Client: The target is an HPt domain-containing protein from Candidatus Brocadiaceae, with this sequence: MEDNMNFIDDVEIVKEFLVESNDHLDDVESKILELEKNSKDVDLVNAIFRPIHSIKGSVGFLGLKDIGKVSHELETLLDEARKFKIKITPEIIEVLYEGVDILKKTERNYSKQDR
The starting antibody Fv, VH then VL, is: VH: QVQLQQSDAELVKPGASVKISCKASGYTLDYVQMHWVKQKPEQGLEWIGYIDLDDGDTKYNEKFKGKATLTADKSSSTAYMQLNSLTSEDSAVYFCKMNGLGYWGQGTTLTVSS VL: DIVMTQSQKFMSTSLGNRVSVTCKASQNIYGLVAWFQQKPGQSPKTLIYSASRRYSGVPDRFTGSGSGTDFTLTINNVQSEDLAEYFCQQYDNRPWTFGGGTKLEIK

Here is the predicted structure of the unmutated complex.
Amino acid sequence: MEDNMNFIDDVEIVKEFLVESNDHLDDVESKILELEKNSKDVDLVNAIFRPIHSIKGSVGFLGLKDIGKVSHELETLLDEARKFKIKITPEIIEVLYEGVDILKKTERNYSKQDR
Amino acid sequence: QVQLQQSDAELVKPGASVKISCKASGYTLDYVQMHWVKQKPEQGLEWIGYIDLDDGDTKYNEKFKGKATLTADKSSSTAYMQLNSLTSEDSAVYFCKMNGLGYWGQGTTLTVSS
Amino acid sequence: DIVMTQSQKFMSTSLGNRVSVTCKASQNIYGLVAWFQQKPGQSPKTLIYSASRRYSGVPDRFTGSGSGTDFTLTINNVQSEDLAEYFCQQYDNRPWTFGGGTKLEIK
Repeated sequence: MEDNMNFIDDVEIVKEFLVESNDHLDDVESKILELEKNSKDVDLVNAIFRPIHSIKGSVGFLGLKDIGKVSHELETLLDEARKFKIKITPEIIEVLYEGVDILKKTERNYSKQDR
Repeated sequence: QVQLQQSDAELVKPGASVKISCKASGYTLDYVQMHWVKQKPEQGLEWIGYIDLDDGDTKYNEKFKGKATLTADKSSSTAYMQLNSLTSEDSAVYFCKMNGLGYWGQGTTLTVSS
Repeated sequence: DIVMTQSQKFMSTSLGNRVSVTCKASQNIYGLVAWFQQKPGQSPKTLIYSASRRYSGVPDRFTGSGSGTDFTLTINNVQSEDLAEYFCQQYDNRPWTFGGGTKLEIK
């Protein structure tokens, strides 16, 4: 019965998630730049929404409350934008950048706490 | 290594209440949400809810509001689930699990019998 | 509530074969699905999360795939220790819900 079914501490899974999440957020920042230039492009809004939604779902499942709060607020804003309830203005772009920056900082704080 | 130790199997009569415990040890995470899951024989799993061991915050599956009450004792790292007004439909194995992915308790079998 | 449907309740196979367990969500859940293995008399163990990522320590003969509503757990080179029941779970929206399970038998 010896196989590779030895499961590792959740700390390692959270670290792996945080690395992957940070890579997605770098891509999101690039897409926010494109959205700033093409503010009516709903496909770009959806392309930003999907990774944020995935982060929110995963952190809720993993119990990472602080990341969950930030990602939920970003998701709500993006959901309203993709449904045409708000317009993408320079002010909205700034909020998106700030939200992603806060999310990256929050993820970094979780990495410190695992020590 | 993380261990979740649940209380022993229970045999009870309809209408009674039970309180199942789940004691956590050996974890290194600063954040723990203790989830509870019901498994009936030959059937799937149902998520009951969770309790945050740090601040006591709870979330429930609407199906189990009024049936289950989740509490915790932070000083002993122990979560509790009380099940009220038991019927034969409550006969199941109940698991605690830490957070969404990780560690499961051994299960507590509840038998509700006339 | 999001309904997770595993249409095959039982599957039977031989050692070394490839089997696929399917799971269908009643709405788009993107990739927010996990797969669990439960051996007789044991607690479930996580195999896959995020549709396709293996939990640490899970052999690479277990793979997950799919997105949107249709998801598959594939077991390559089935071993005797793979005798178990397999469940999918969505974590897109609460309440988190499980599929009904698929029992894998080895003949």
Everything said here about structure or binding is a computed prediction, and no experiment has yet checked any of it.

Client: Counting each chain from its first residue, the first variant changes VH asparagine 99 to arginine and VL aspartate 92 to threonine. Asn99, in CDR-H3, lightly brushes the target's Phe61 and Leu62. Asp92, in CDR-L3, hydrogen-bonds to the target's His53. What happens?

Consultant: The pair is predicted to be deleterious, so the starting design remains the current lead. Neither new side chain is placed reliably, so the contacts do not explain the result. One possible reason is that arginine brings bulk and charge to a spot beside greasy Phe61 and Leu62, but the two replacements cannot be separated.

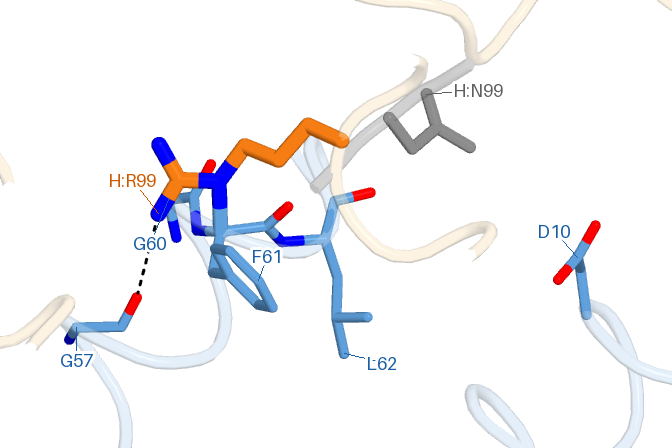
VH asparagine 99 to arginine, with the old side chain in gray, the new one in orange and target residues Asp10, Gly57, Gly60, Phe61 and Leu62 in blue. Throughout, dashed lines are the polar contacts of just the one model drawn; the text goes by what most predictions agree on, which may be fewer bonds.

Client: What about VH aspartate 30 to asparagine with VL tyrosine 55 to aspartate? Asp30, in CDR-H1, only grazes the target's Gln113. Tyr55, in CDR-L2, hydrogen-bonds to the target's Asp10 and lies against its Ile13.

Consultant: This variant is expected to be a much weaker binder, and the lead is unchanged. The new contacts are too uncertain to describe. A plausible factor is that Asp55 sets a negative charge near the target's own Asp10 and gives up an aromatic ring, though Asn30 may contribute too.

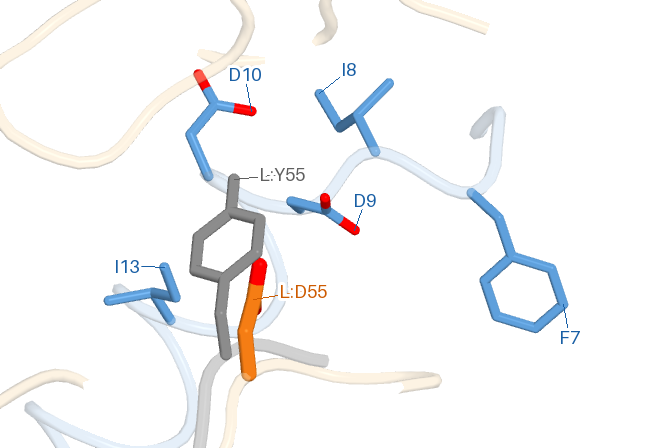
VL tyrosine 55 to aspartate, with target residues Phe7, Ile8, Asp9, Asp10 and Ile13.

Client: Now a single replacement in CDR-H1: VH leucine 29 to phenylalanine. Leu29 has no lasting contact with the target in the current lead.

Consultant: It is expected to hurt, so leucine stays. The model gives no dependable position for Phe29. The larger ring may fit poorly here, but that is a guess from size alone.

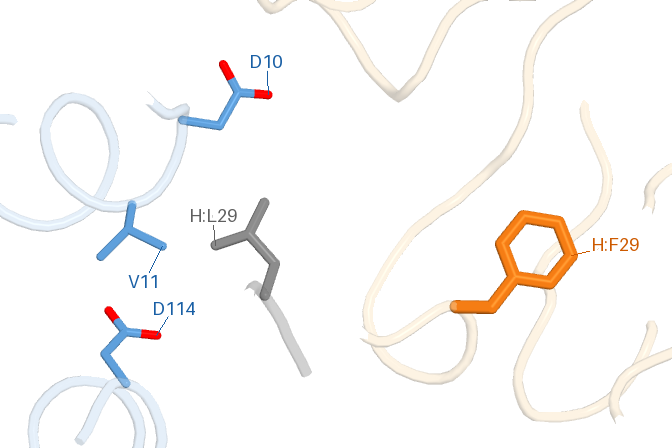
VH leucine 29 to phenylalanine, laid onto the earlier design's pose, with target residues Asp10, Val11 and Asp114.

Client: In CDR-H3, take VH glycine 102 to aspartate. Gly102 has no side chain and just touches the target's Asp10.

Consultant: The replacement is computed to be unfavorable, and glycine is kept. The placement of Asp102 is not trustworthy, but like charges offer a likely reason: the new acid would sit close to the target's Asp10.

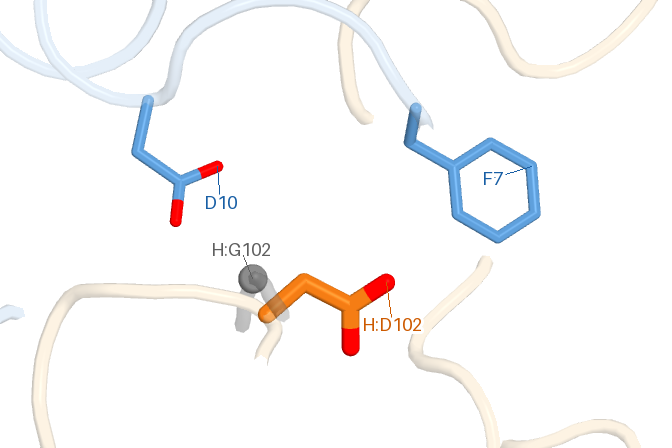
VH glycine 102 to aspartate, with target residues Phe7 and Asp10.

Client: Next, VH tyrosine 103 to tryptophan and VL tryptophan 96 to histidine. Tyr103, in CDR-H3, uses its side chain to hydrogen-bond to the backbone of the target's Ile8, and it also lies against Asp10. Trp96, in CDR-L3, covers the target's Gly60.

Consultant: Together they are expected to reduce affinity, and the lead holds. Neither new residue has a reliable pose. Histidine is smaller and more polar than tryptophan, so it may cover Gly60 less well, but the share of each replacement is unknown.

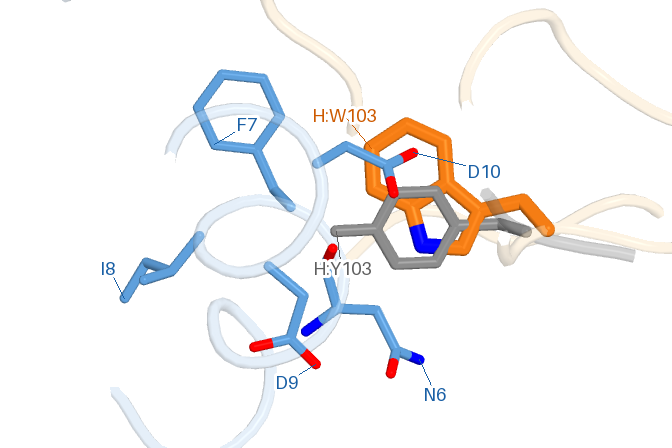
VH tyrosine 103 to tryptophan, with target residues Asn6, Phe7, Ile8, Asp9 and Asp10.

Client: And VH aspartate 55 to serine with VL leucine 32 to glutamate? Asp55, in CDR-H2, forms a salt bridge with the target's Lys65. Leu32, in CDR-L1, rests on the target's Gly57.

Consultant: That variant is predicted to be deleterious and is set aside. Its contacts are not resolved with confidence. Serine cannot pair its charge with Lys65, which probably costs something; glutamate in place of a greasy leucine may cost more, but the pair hides which matters.

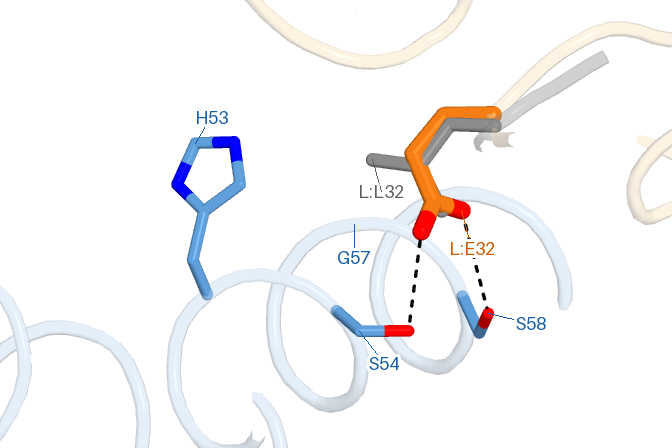
VL leucine 32 to glutamate, with target residues His53, Ser54, Gly57 and Ser58.

Client: Consider VL aspartate 92 to serine alone. Asp92 is the CDR-L3 residue that hydrogen-bonds to the target's His53.

Consultant: This one is predicted to be beneficial, and it becomes the current lead. Ser92 keeps the hydrogen bond to His53. Elsewhere, VH Asn99 now packs against the target's Leu62 and its side chain hydrogen-bonds to that residue's backbone, while VL Arg53 loses its salt bridge with Glu16. It seems that a small, neutral hydroxyl is enough at position 92.

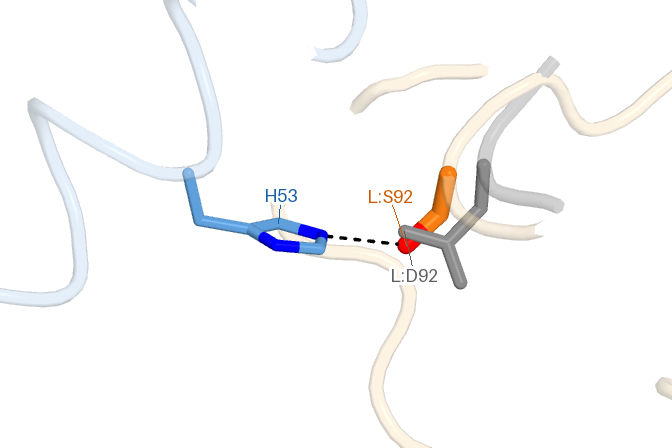
VL aspartate 92 to serine, with target residue His53.

Client: Starting from that lead, VH aspartate 52 becomes tyrosine and VH leucine 101 becomes proline. Asp52, in CDR-H2, packs against the target's Lys65 and forms a salt bridge with it. Leu101, in CDR-H3, packs on Ile13 and Phe61, and its backbone hydrogen-bonds to Asp10.

Consultant: The pair is expected to enhance affinity by a large margin, and both replacements are carried forward. Tyr52 packs on Gly63 and Lys65, and its side chain hydrogen-bonds to the backbone of Gly63. Pro101 still covers Ile13 and Phe61, without the backbone bond to Asp10. VH Tyr31 gains a hydrogen bond to the backbone of Leu62 but leaves Tyr110, and VL Tyr49 now reaches Phe61. Tyrosine's broad, partly polar ring may suit this surface better than a short acid, though the gain belongs to the pair.

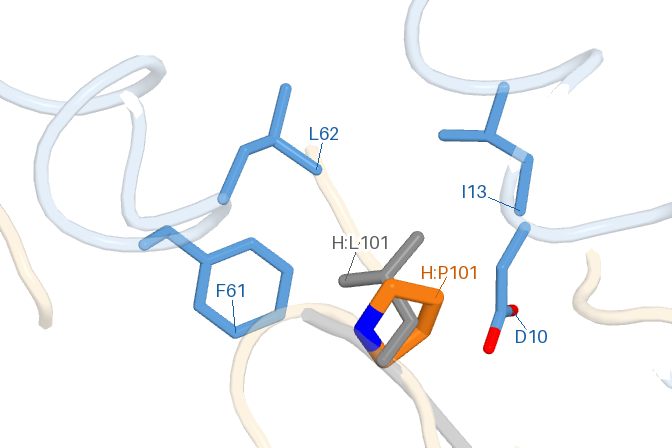
VH leucine 101 to proline, with target residues Asp10, Ile13, Phe61 and Leu62.

Client: In CDR-H1, try VH glutamine 33 to asparagine. Gln33 packs on the target's Gly63.

Consultant: It is computed to be strongly unfavorable, so Gln33 stays. Asn33 makes only faint contact with Gly60 and Gly63. Nearby, Leu29 no longer packs on Asp10, and Tyr31 loses both its bond to the backbone of Leu62 and its packing on Gly63. The shorter side chain probably reaches too little of the target.

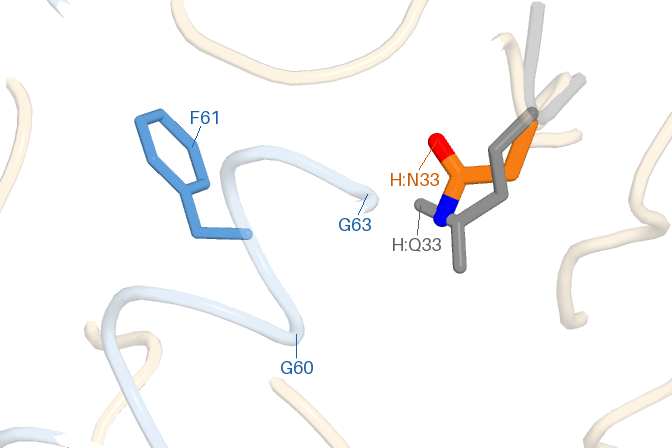
VH glutamine 33 to asparagine, with target residues Gly60, Phe61 and Gly63.

Client: What if VH threonine 28 becomes isoleucine and VH proline 101 becomes alanine? Thr28, in CDR-H1, skims the target's Val11; Pro101 packs on Ile13 and Phe61.

Consultant: The double variant is expected to be a far weaker binder, and the lead keeps both original residues. Ile28 has no steady contact, and Ala101 only touches Asp10 and Phe61 lightly. Leu29 loses its packing on Asp10 and Val11, and Tyr31 its bond to the Leu62 backbone. New packing by Tyr31 on Tyr110, Asn99 on Gly63 and Tyr103 on Asn6 does not make up for this. Alanine's small size is a likely contributor, not a proven one.

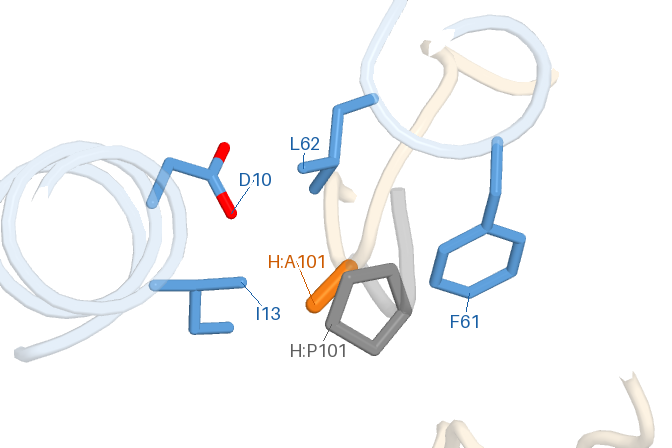
VH proline 101 to alanine, with target residues Asp10, Ile13, Phe61 and Leu62.

Client: Then VH proline 101 to valine, with VL tryptophan 96 to tyrosine. Pro101 still covers Ile13 and Phe61, while Trp96 now packs on both Gly60 and Phe61.

Consultant: Affinity is predicted to fall sharply, and the lead stands. Val101 keeps the same two partners, but Tyr96 holds only Phe61. Hydrogen bonds from Tyr52 to the Gly63 backbone and from Asn99 to the Leu62 backbone disappear, as does Tyr49's packing on Phe61. Gln33 gains bonds to the backbones of Gly60 and Gly63, and VH His35 packs on Phe61. The lost contacts may outweigh the new ones, but neither replacement can be blamed alone.

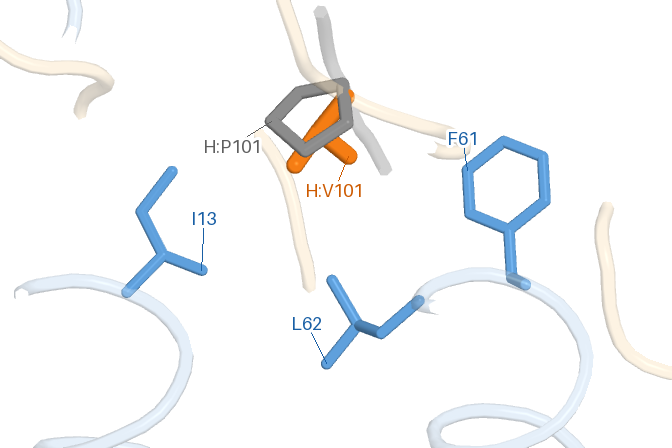
VH proline 101 to valine, with target residues Ile13, Phe61 and Leu62.

Client: How about VH tyrosine 31 to tryptophan and VL leucine 32 to serine? Tyr31 hydrogen-bonds to the backbone of Leu62 and packs on Gly63 and Leu64. Leu32 packs on Ser54 and Gly57.

Consultant: This variant is expected to hurt, and it is not adopted. Trp31 bonds to the backbones of Leu62 and Gly63 and packs on Val14, Leu64 and Tyr110, and VL Tyr30 gains packing on Phe49. Ser32, though, barely meets Ser54 and Gly57. Losing that greasy contact may outweigh the gains, although the pair leaves this open.

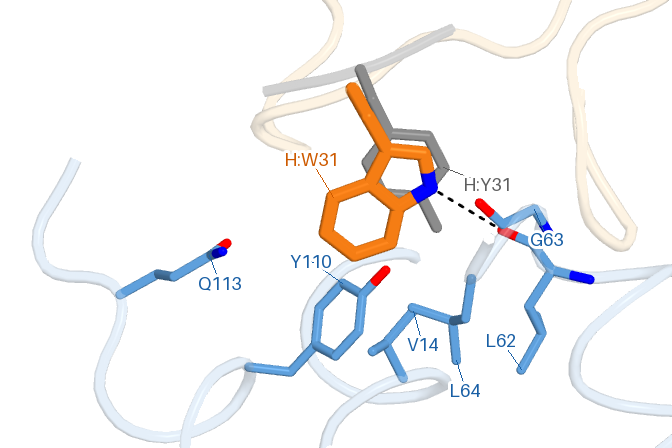
VH tyrosine 31 to tryptophan, with target residues Val14, Leu62, Gly63, Leu64, Tyr110 and Gln113.

Client: In CDR-L2, VL arginine 53 to tyrosine. Arg53 forms a salt bridge with the target's Glu20.

Consultant: The replacement is predicted to be deleterious, so arginine remains. Tyr53 still hydrogen-bonds to Glu20, but it has no positive charge to set against that acid, which is the likely cost.

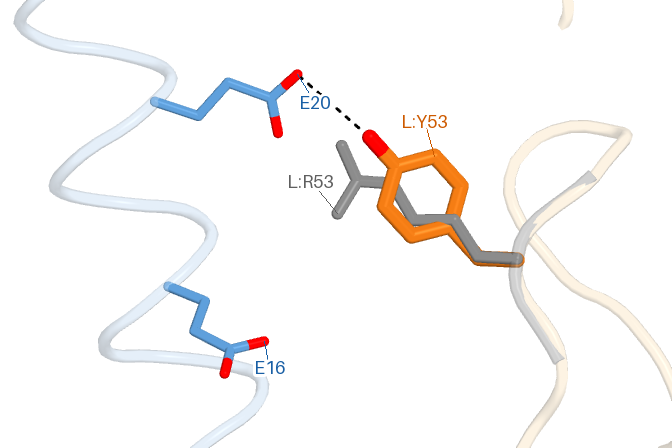
VL arginine 53 to tyrosine, with target residues Glu16 and Glu20.

Client: And VL leucine 32 to isoleucine by itself, at the residue that packs on Ser54 and Gly57?

Consultant: Despite the close similarity, it is computed to be highly unfavorable, and Leu32 is retained. No reliable contacts are available to explain this. The two side chains are equally greasy, so a difference in shape is the likelier reason.

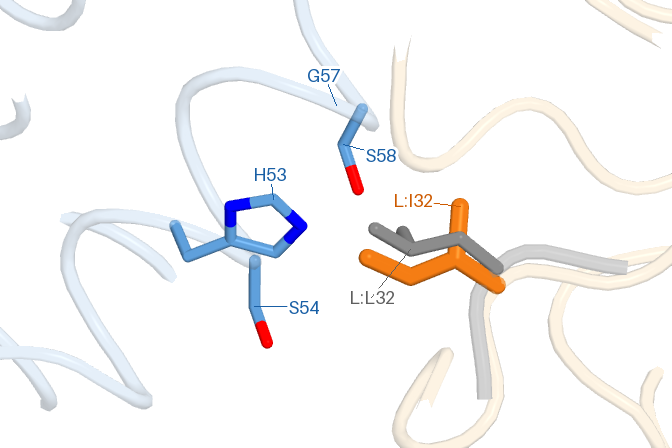
VL leucine 32 to isoleucine, laid onto the earlier design's pose, with target residues His53, Ser54, Gly57 and Ser58.

Client: Last, VH aspartate 55 to glutamate. Asp55 holds its salt bridge with Lys65.

Consultant: The change is predicted to be neutral, and the lead keeps aspartate. Glu55 forms the same salt bridge, so the negative charge appears to matter more than its exact reach.

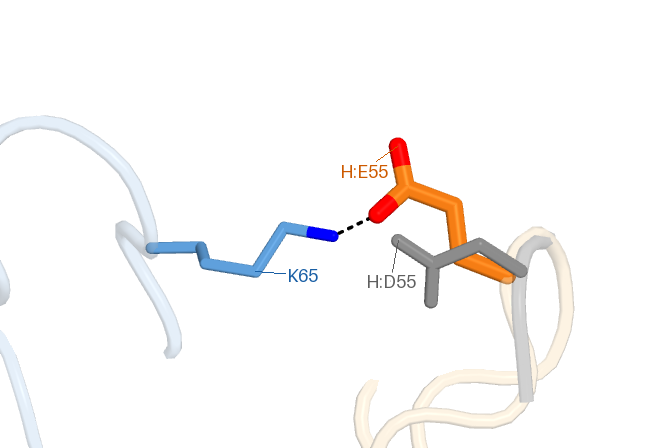
VH aspartate 55 to glutamate, with target residue Lys65.

Client: Which design ends up best?

Consultant: The one carrying VH Tyr52, VH Pro101 and VL Ser92. It is predicted to be a far stronger binder than the start, with moderate confidence in its modelled interface. Its sequence, VH then VL, is: VH: QVQLQQSDAELVKPGASVKISCKASGYTLDYVQMHWVKQKPEQGLEWIGYIYLDDGDTKYNEKFKGKATLTADKSSSTAYMQLNSLTSEDSAVYFCKMNGPGYWGQGTTLTVSS VL: DIVMTQSQKFMSTSLGNRVSVTCKASQNIYGLVAWFQQKPGQSPKTLIYSASRRYSGVPDRFTGSGSGTDFTLTINNVQSEDLAEYFCQQYSNRPWTFGGGTKLEIK

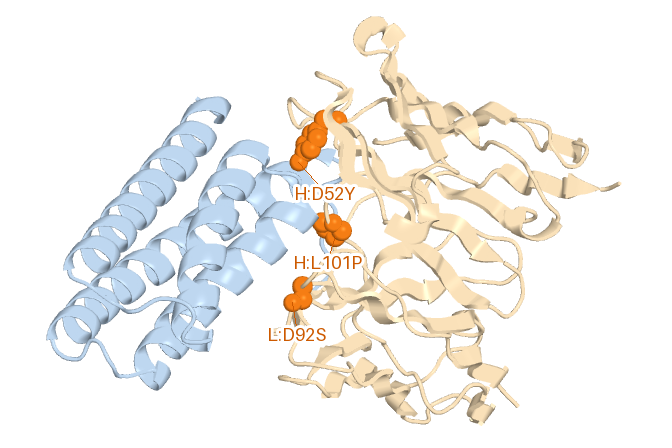
The whole final complex, with the target in pale blue, the binder in pale orange and the side chains that differ from the start as orange spheres.

Client: So what does this target want from a binder?

Consultant: The predictions favor a mostly aromatic and greasy surface over Ile13, Gly57, Gly60 and Phe61, framed by well-placed charges. In VL, Leu32 looks demanding: isoleucine alone is strongly disfavored, and glutamate and serine both appear in losing pairs. Trp96 is best kept, since histidine and tyrosine also lose, though only in pairs. Tyr49 and Tyr91 pack on the same region but are untested.

In VH, the predictions favor Pro101 over alanine or valine, with the caution that every change there comes with a partner. Tyr52 shares that caution. Gln33 has firmer support, because shortening it to asparagine alone is very costly. Tyr31 and Asn99 use their side chains to bond to the backbone of Leu62 and are worth keeping.

Charge should complement the target. An acid at VH 55, aspartate or glutamate, suits Lys65, and VL Arg53 suits Glu20. At VL 92, a small serine that bonds to His53 is preferred to aspartate. Near Asp10, the predictions advise against added acids: aspartate at VH 102 is unfavorable alone, and aspartate at VL 55 is part of a strongly unfavorable pair. More contacts are no guarantee either, as the variant with Trp31 shows.